# Reading a minibinder's interface with tryptophan synthase

A lysine in a surface loop marks this site on tryptophan synthase from Thermoprotei. The starting design, a 63-residue minibinder, surrounds it with backbone hydrogen bonds and two phenylalanines. Every structure and every change in binding described here is computed, and none has been checked by measurement.

Target sequence: MDLNGKRLGIYIPLGYPEPKTFLEYIDLISNLIDMLEIGIPTRSPIYDGPIIRKAHKEILGKGVLPEHIKSYPELSKLKCDLVALAYYSEIGADLSKILRSIADLGFKCLLTPDLLIEYPEKLDLYTKASRDNGLEPCFFISSKTPYKLVEKISELEPYMIYLGLQASTGTSLPIQVLRNISIARELIKGRAPLAVGFGINSTDRLIAILRGGADIAVVGSEVVRRLGKDPSNAVDFVRSLSNAIRG

Starting binder: NISGEWVSLLDYLGFKSWEEYAKSFKKIKKNKKFRELYRRFFFDDDFTEEEFEELVELAEELL

Here is the predicted structure of the unmutated complex.
Amino acid sequence: MDLNGKRLGIYIPLGYPEPKTFLEYIDLISNLIDMLEIGIPTRSPIYDGPIIRKAHKEILGKGVLPEHIKSYPELSKLKCDLVALAYYSEIGADLSKILRSIADLGFKCLLTPDLLIEYPEKLDLYTKASRDNGLEPCFFISSKTPYKLVEKISELEPYMIYLGLQASTGTSLPIQVLRNISIARELIKGRAPLAVGFGINSTDRLIAILRGGADIAVVGSEVVRRLGKDPSNAVDFVRSLSNAIRG
Amino acid sequence: NISGEWVSLLDYLGFKSWEEYAKSFKKIKKNKKFRELYRRFFFDDDFTEEEFEELVELAEELL
């Protein structure tokens, strides 16, 4: 199987669908996955689709706030790698404080999807702040990210480079997605793992993304959709994804 | 329609260094029309090659 060494990532907003279910769910799946990406609650998750946007609105409506990540010590016990996701526009003023908080919980990095898109002048500040707090940087890119920028961030050897914001299609996996994975891989030149998070709703699409050159496949909206409806179905889905990679 | 293609504004503007790009982007992103069109470029599935040409022209005018 040419999937040896490939990794599975799962995205969930903090405390979704509510804190008790969230804690039970992450405990059940932590041995099935390689990476858990925790979305810091936000009123403006503009880089996410409607399922994840609705999930953020729901957890905020239930009183789950961004600062509450420090109140989840259970995260530090998980066997998988932890990544926090937050918008630079919202956390940039408190960047070092947030980085310290997640470093104390054993997170690998803070992914800020809007950094390179809207705050490219903050690249060096974000990178230094991450490392000053004992973390590595993580970077979000899309097919609209300048080639020179992808090359530059690759030279920084981050924990991962995450390729997102792919167009949706009615087919199993668009040719454009596979081509963009290949382009990102060429630009990165093996200096960092390439994570891809886009529309993974089946084991077939997971396998296609990994075979297409991603090192990490990240599943978000489909897991969030199932988790909001039936948590045991969400666990079963993650198990099927894990079995597809691990054999 | 270029929404799925690998296309970047910076590459079309011909900057020689990251520092030059970051300074210029910091300046031009203050323009409301630029920000709106730039965000459509990243997020809208129906963004066209003609709209991309408009985005480039607007960036050049603001430089």

That lysine is the target's Lys144. The binder's opening loop runs past it and settles Trp6 among the target's Tyr147, Leu163, Ile183 and their neighbours. Binder helix 2 covers the target's Pro120 and Glu121, while helix 3 meets its Ile117 and Tyr47. Each variant is made from, and compared with, the best design so far, called the incumbent.

## 1. I2W, W18Q and F25K

Relative to the incumbent, I2W, W18Q and F25K are predicted to be highly detrimental to binding. The variant has no reliable pose, so only the old contacts can guide us. The binder's Trp18 and Phe25 both rest against the target's Pro120, and Trp18 also meets its Leu123 and Leu149. Polar replacements probably suit this greasy surface poorly, although I2W may share the blame.

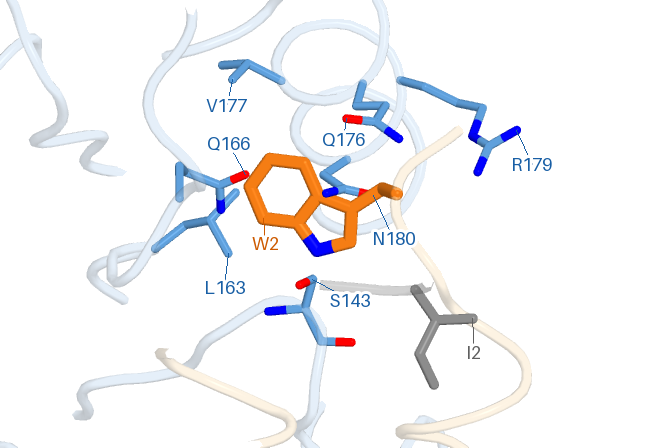
I2W is laid onto the earlier pose near target Ser143, Gln176 and Asn180, with the old side chain gray, the new one orange and target residues blue. Each close-up shows one of several predicted models, with close polar atoms joined by dashes; the description keeps to bonds found in a majority of the models.

## 2. L10F and F25P

L10F with F25P raises a flag for a large predicted loss of affinity. Again the binder cannot be placed with confidence. In the incumbent, Leu10 touches target Pro146, and Phe25 lies against target Glu118 and Pro120. Proline removes the aromatic ring and a backbone hydrogen-bond donor, so it may also distort helix 2.

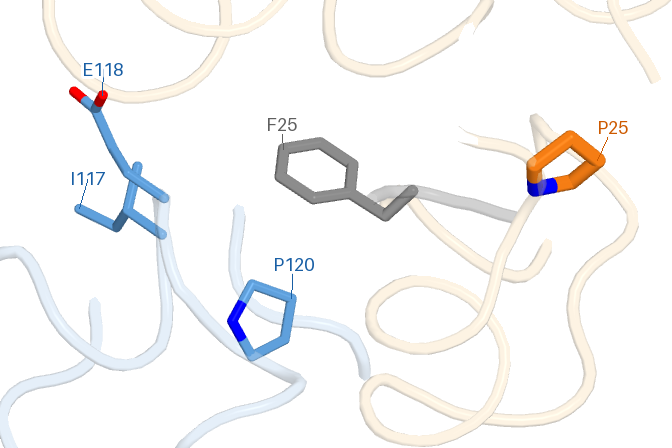
F25P is laid onto the earlier pose beside target Ile117, Glu118 and Pro120.

## 3. I2V, V7I and Y38I

Taken together, I2V, V7I and Y38I appear in the model to disfavor binding strongly. No trustworthy pose emerges. The binder's Ile2 and Val7 bond through their backbones, which their replacements could still do. Its Tyr38 both leans on target Ile117 and hydrogen-bonds to that residue's backbone. Isoleucine has no hydroxyl for such a bond, making Y38I a plausible suspect.

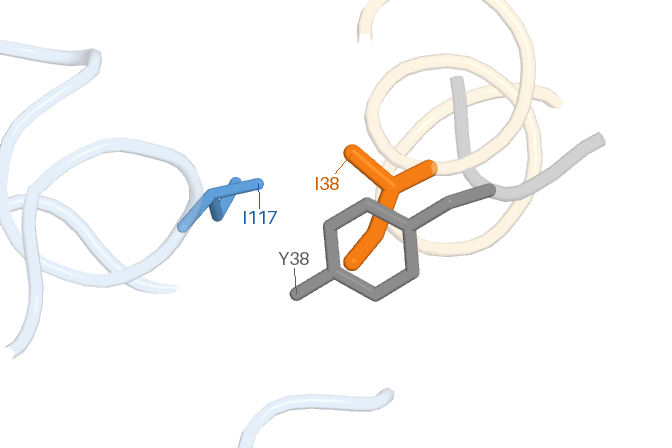
Y38I is shown beside target Ile117.

## 4. G4S, Y21I and D45V

According to the structural model, G4S, Y21I and D45V leave binding about the same. The binder's Ser4 keeps the backbone bond to target Asn180 and adds contact with target Gln176. Binder positions 21 and 45 only graze the target before and after, which may explain the tolerance. The incumbent stays.

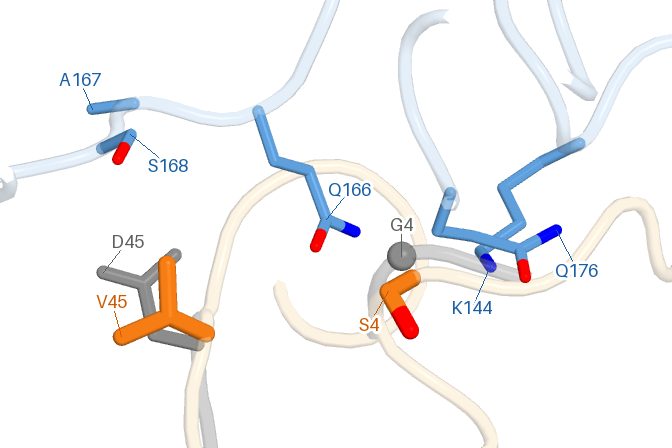
G4S and D45V appear with target Gln166, Ala167 and Gln176.

## 5. V7T, S8D and D11M

The predicted effect of V7T, S8D and D11M is to weaken binding greatly. Binder position 7 loses its backbone pairing with target Ser143, and position 8 leaves target Pro146. The pose shifts, and binder residues 2 to 4 give up their bonds to target Lys144 and Asn180. Side-chain substitutions can thus disturb backbone contacts several residues away.

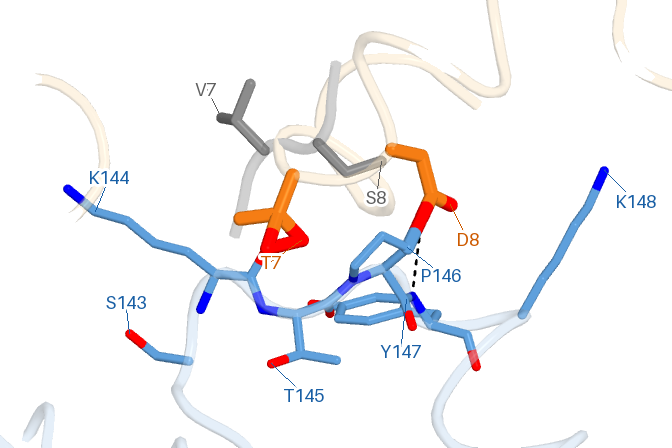
V7T and S8D appear near target Ser143 and Pro146, with the old binder laid onto the new pose.

## 6. F25A and F42Y

Swap in F25A and F42Y, and the design is expected to bind more weakly. The binder's Tyr42 retains its contacts with target Ile117 and Lys144 and adds a bond to the lysine's backbone. Its Ala25, however, scarcely reaches target Pro120. The lost ring may outweigh the new bond, though the two substitutions cannot be separated here.

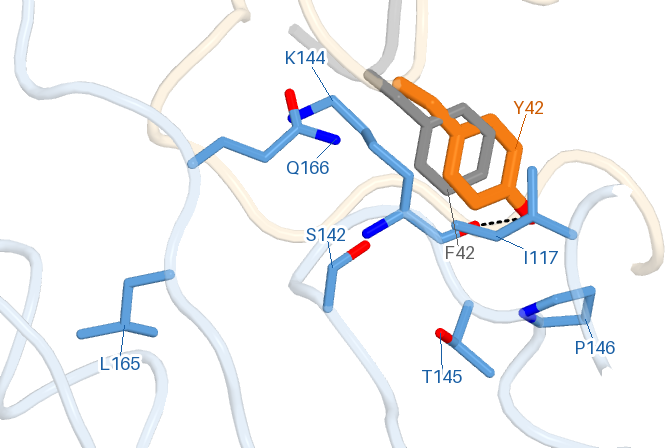
F42Y is shown with target Ile117 and Lys144.

## 7. F15L and Y21E

F15L and Y21E are computed to be very detrimental relative to the incumbent. Binder position 15 loses its backbone bond to target Lys148, while position 21 remains at the fringe of the interface. These small contact changes do not explain so large a drop.

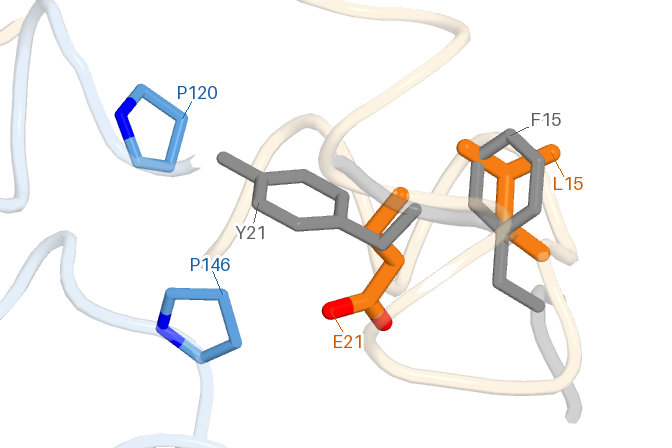
Y21E and F15L appear with target Pro120 and Pro146.

## 8. I2Y, V7E and D45V

The flag on I2Y, V7E and D45V is a predicted affinity loss. The binder's Glu7 touches target Pro146 but no longer pairs with target Ser143, and binder residues 2 to 5 lose backbone bonds to target Lys144 and Asn180. Since D45V also occurs in the neutral fourth variant, the opening-loop substitutions are the likelier cause.

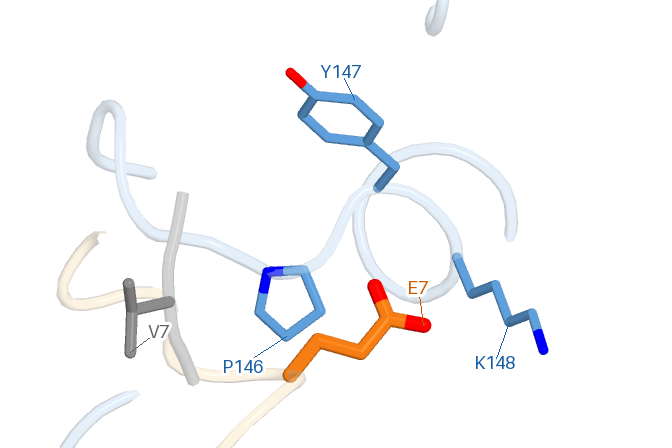
V7E appears near target Pro146, Tyr147 and Lys148, with the old binder laid onto the new pose.

## 9. G4I, F25R and Y38F

As a set, G4I, F25R and Y38F appear to disfavor predicted binding heavily. The model finds no dependable pose. Each substitution has a possible cost: isoleucine restricts a flexible glycine position, arginine brings charge to the nonpolar ring of target Pro120, and phenylalanine lacks the hydroxyl needed to bond to target Ile117.

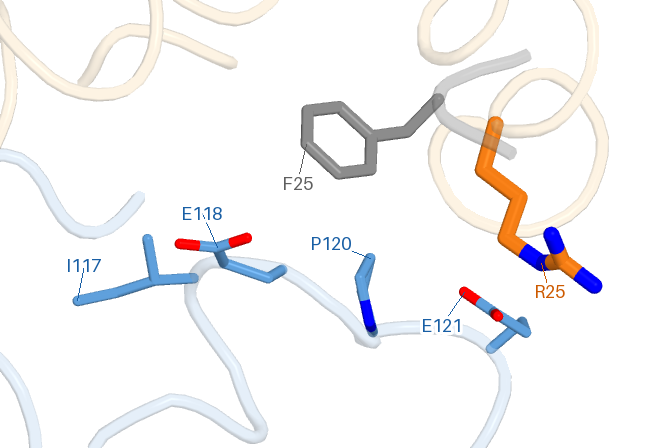
F25R is laid onto the earlier pose near target Glu118, Pro120 and Glu121.

## 10. E5Y, W6V and V7W

In the structural model, E5Y, W6V and V7W decrease binding. The binder's Trp6 fills a broad pocket and bonds to the backbone of target Thr145, whereas Val6 makes no lasting contact. The pose shifts and the opening loop sheds its backbone bonds. The new contact between binder Tyr5 and target Tyr147 apparently cannot compensate.

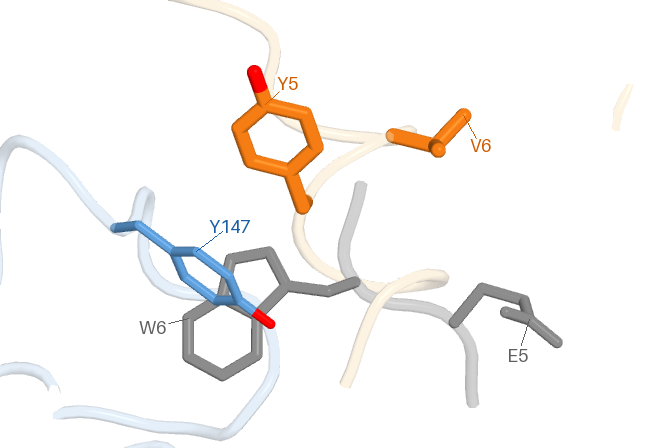
W6V and E5Y appear with target Tyr147, with the old binder laid onto the new pose.

## 11. S3V, D11E and F42V

The predicted effect of S3V, D11E and F42V is to strengthen binding greatly. The binder's Val3 keeps the backbone bond to target Lys144, and the longer Glu11 rests on target Tyr147, which Asp11 only brushes. Binder Val42 holds target Ile117 while withdrawing from Lys144. The binder's Ser8 and Tyr21 also settle against target Tyr147 and Pro146, respectively. Fuller coverage of that pair and less crowding at the lysine may both help. All three substitutions pass into the new incumbent.

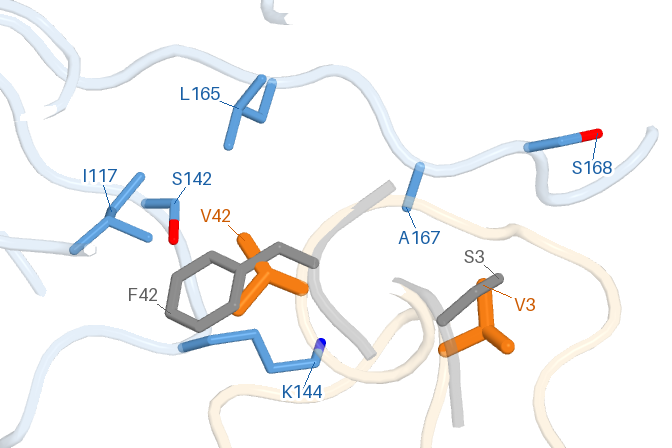
F42V and S3V are shown with target Ile117, Lys144 and Leu165.

## 12. K26E and R35L

Swap in K26E and R35L, and the design is expected to bind much like the incumbent. The binder's Leu35 gains contact with target Glu118, but Glu26 puts a negative charge beside target Glu121, and binder Tyr38 loses its hydrogen bond. Gains and losses may cancel, and neither substitution is kept.

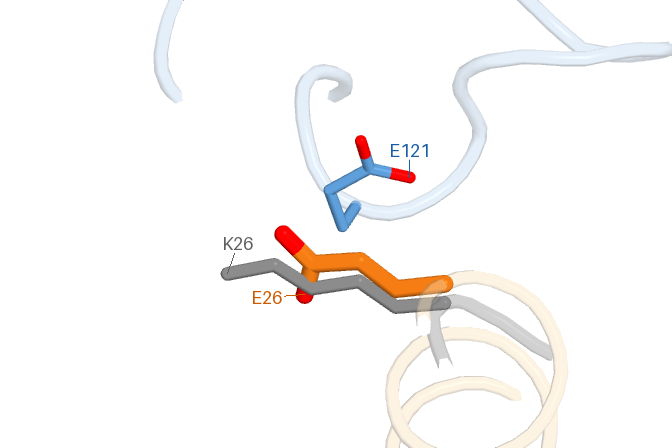
K26E is shown beside target Glu121.

## 13. L10D and K29R

Relative to the incumbent, L10D and K29R are predicted to benefit binding. The binder's Arg29 preserves the salt bridge to target Glu121 and the bond to the backbone of target Glu118, and it also reaches target Tyr119. Binder Asp10 stays on target Pro146 but leaves target Lys148. Arginine's broad, flat tip is an appealing explanation, though its effect is not isolated. Both substitutions carry forward.

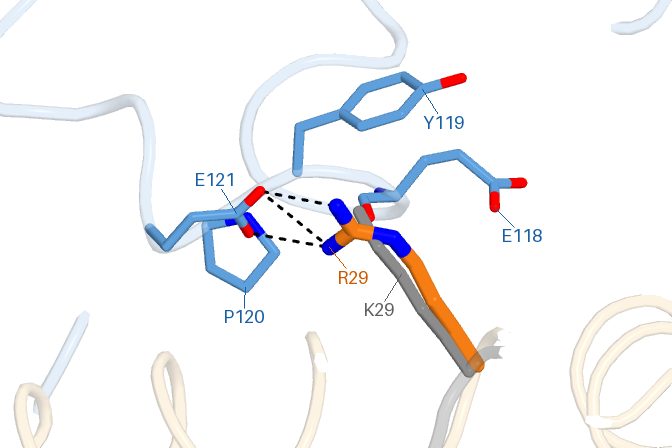
K29R appears with target Glu118, Tyr119 and Glu121.

## 14. G4N, E5K and V42F

G4N, E5K and V42F are flagged for a predicted loss of affinity. The incumbent's Glu5 forms a salt bridge with target Arg179, which lysine cannot make. Binder Phe42 again presses on target Lys144. Either change could hurt, and the new contacts from binder Asn4 to target Ala167 and Gln176 do not rescue the variant.

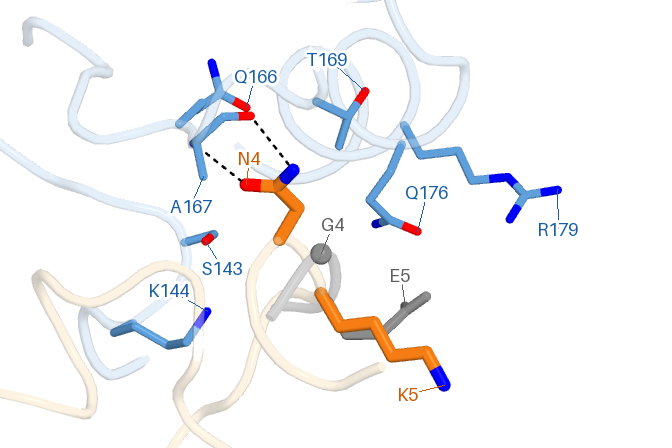
G4N and E5K appear with target Ala167, Gln176 and Arg179.

## 15. E5K and K26E

Taken as a pair, E5K and K26E appear in the model to disfavor binding. The bridge to target Arg179 disappears again, and binder Glu26 faces the like charge of target Glu121. K26E is tolerated alongside R35L, so suspicion leans toward E5K, although both reversals look electrostatically unhelpful.

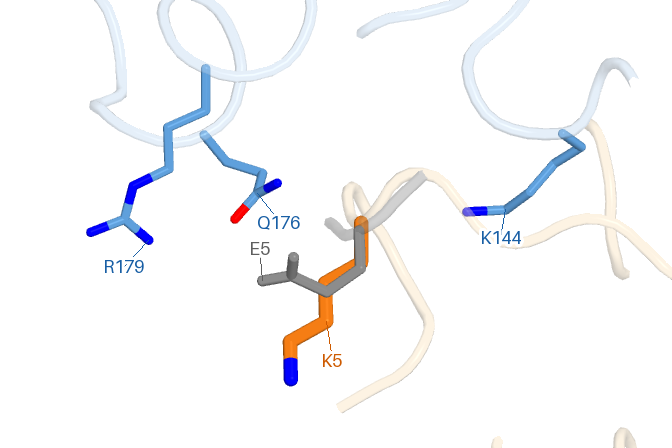
E5K is shown with target Lys144, Gln176 and Arg179.

## 16. F43K and E60K

According to the structural model, F43K and E60K leave binding roughly unaffected. The binder's Lys43 stays on target Tyr47 and bonds to the backbone of target Ile46, but it leaves target Leu165 and approaches the positive target Arg53. Binder Asp44 gains a salt bridge to target Lys144 as binder Val3 loses its bond there. Position 60 of the binder has no steady contact either way. The exchanges seem to balance, and the incumbent stands.

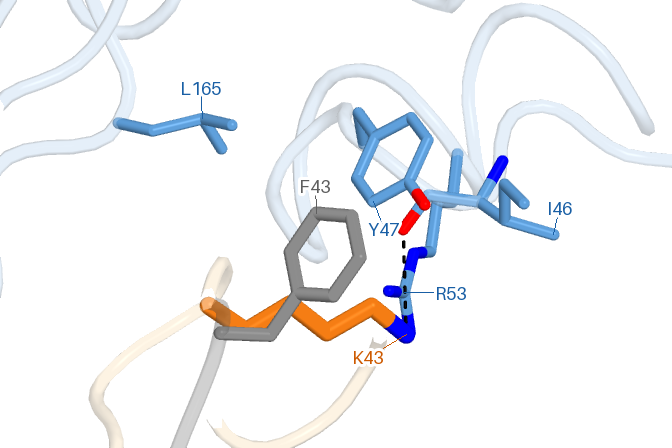
F43K appears with target Ile46, Tyr47, Arg53 and Leu165.

## 17. I2V and V42F

What I2V and V42F do to predicted binding is weaken it sharply. The binder's Val2 keeps its backbone bond to target Lys144. Binder Phe42 returns to that lysine and adds a backbone bond to target Gln166, while binder Val3 loses its bond to Lys144 and binder Trp6 loses contact with target Ile141. This fits the idea that the ring crowds the lysine, but I2V also occurs in the much weaker third variant and may contribute.

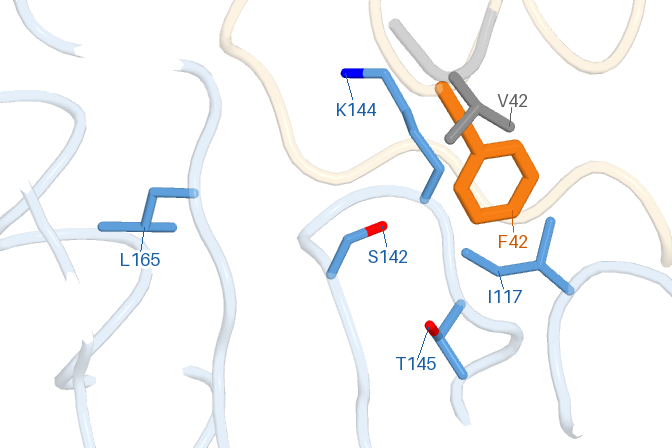
V42F is shown with target Ile117, Ser142 and Lys144.

## The best design and what the target wants

The best design is variant 13, which carries S3V, L10D, D11E, K29R and F42V. It is predicted to bind far better than the starting design, and its interface is modelled with confidence.

Final binder: NIVGEWVSLDEYLGFKSWEEYAKSFKKIRKNKKFRELYRRFVFDDDFTEEEFEELVELAEELL

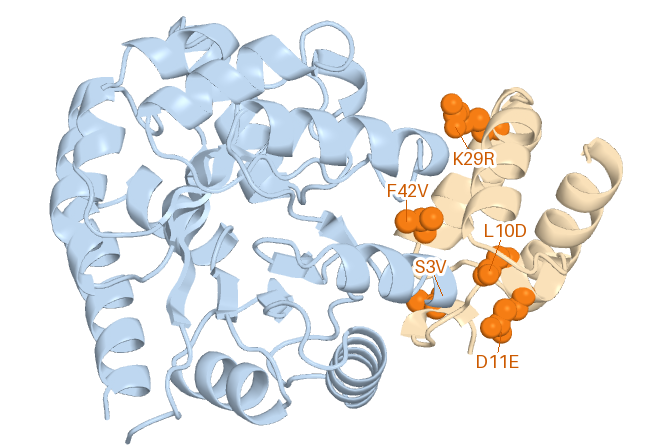
The final complex shows the target in pale blue and the binder in pale orange, with side chains that differ from the start as orange spheres.

The predictions favor a binder whose opening loop offers backbone hydrogen bonds to the target's Ser143, Lys144 and Asn180. Within that loop, they favor tryptophan at position 6 to fill the pocket, valine at 7, and an acidic side chain at 5 facing target Arg179. Nearby, Asp10 and Glu11 of the binder cover target Pro146 and Tyr147.

On binder helix 2, the favored pattern is aromatic side chains at 18 and 25 for the patch around target Pro120 and Leu123, with a long positive side chain at 29 for target Glu121. On helix 3, it is tyrosine at 38 and a compact hydrophobic residue at 42, both against target Ile117. Binder position 43 seems more forgiving.

The predictions argue against replacing the binder's Phe25, disturbing its opening loop, reversing the charge at position 5 or restoring a bulky ring at 42. Because every variant combines substitutions, each of these preferences remains an inference.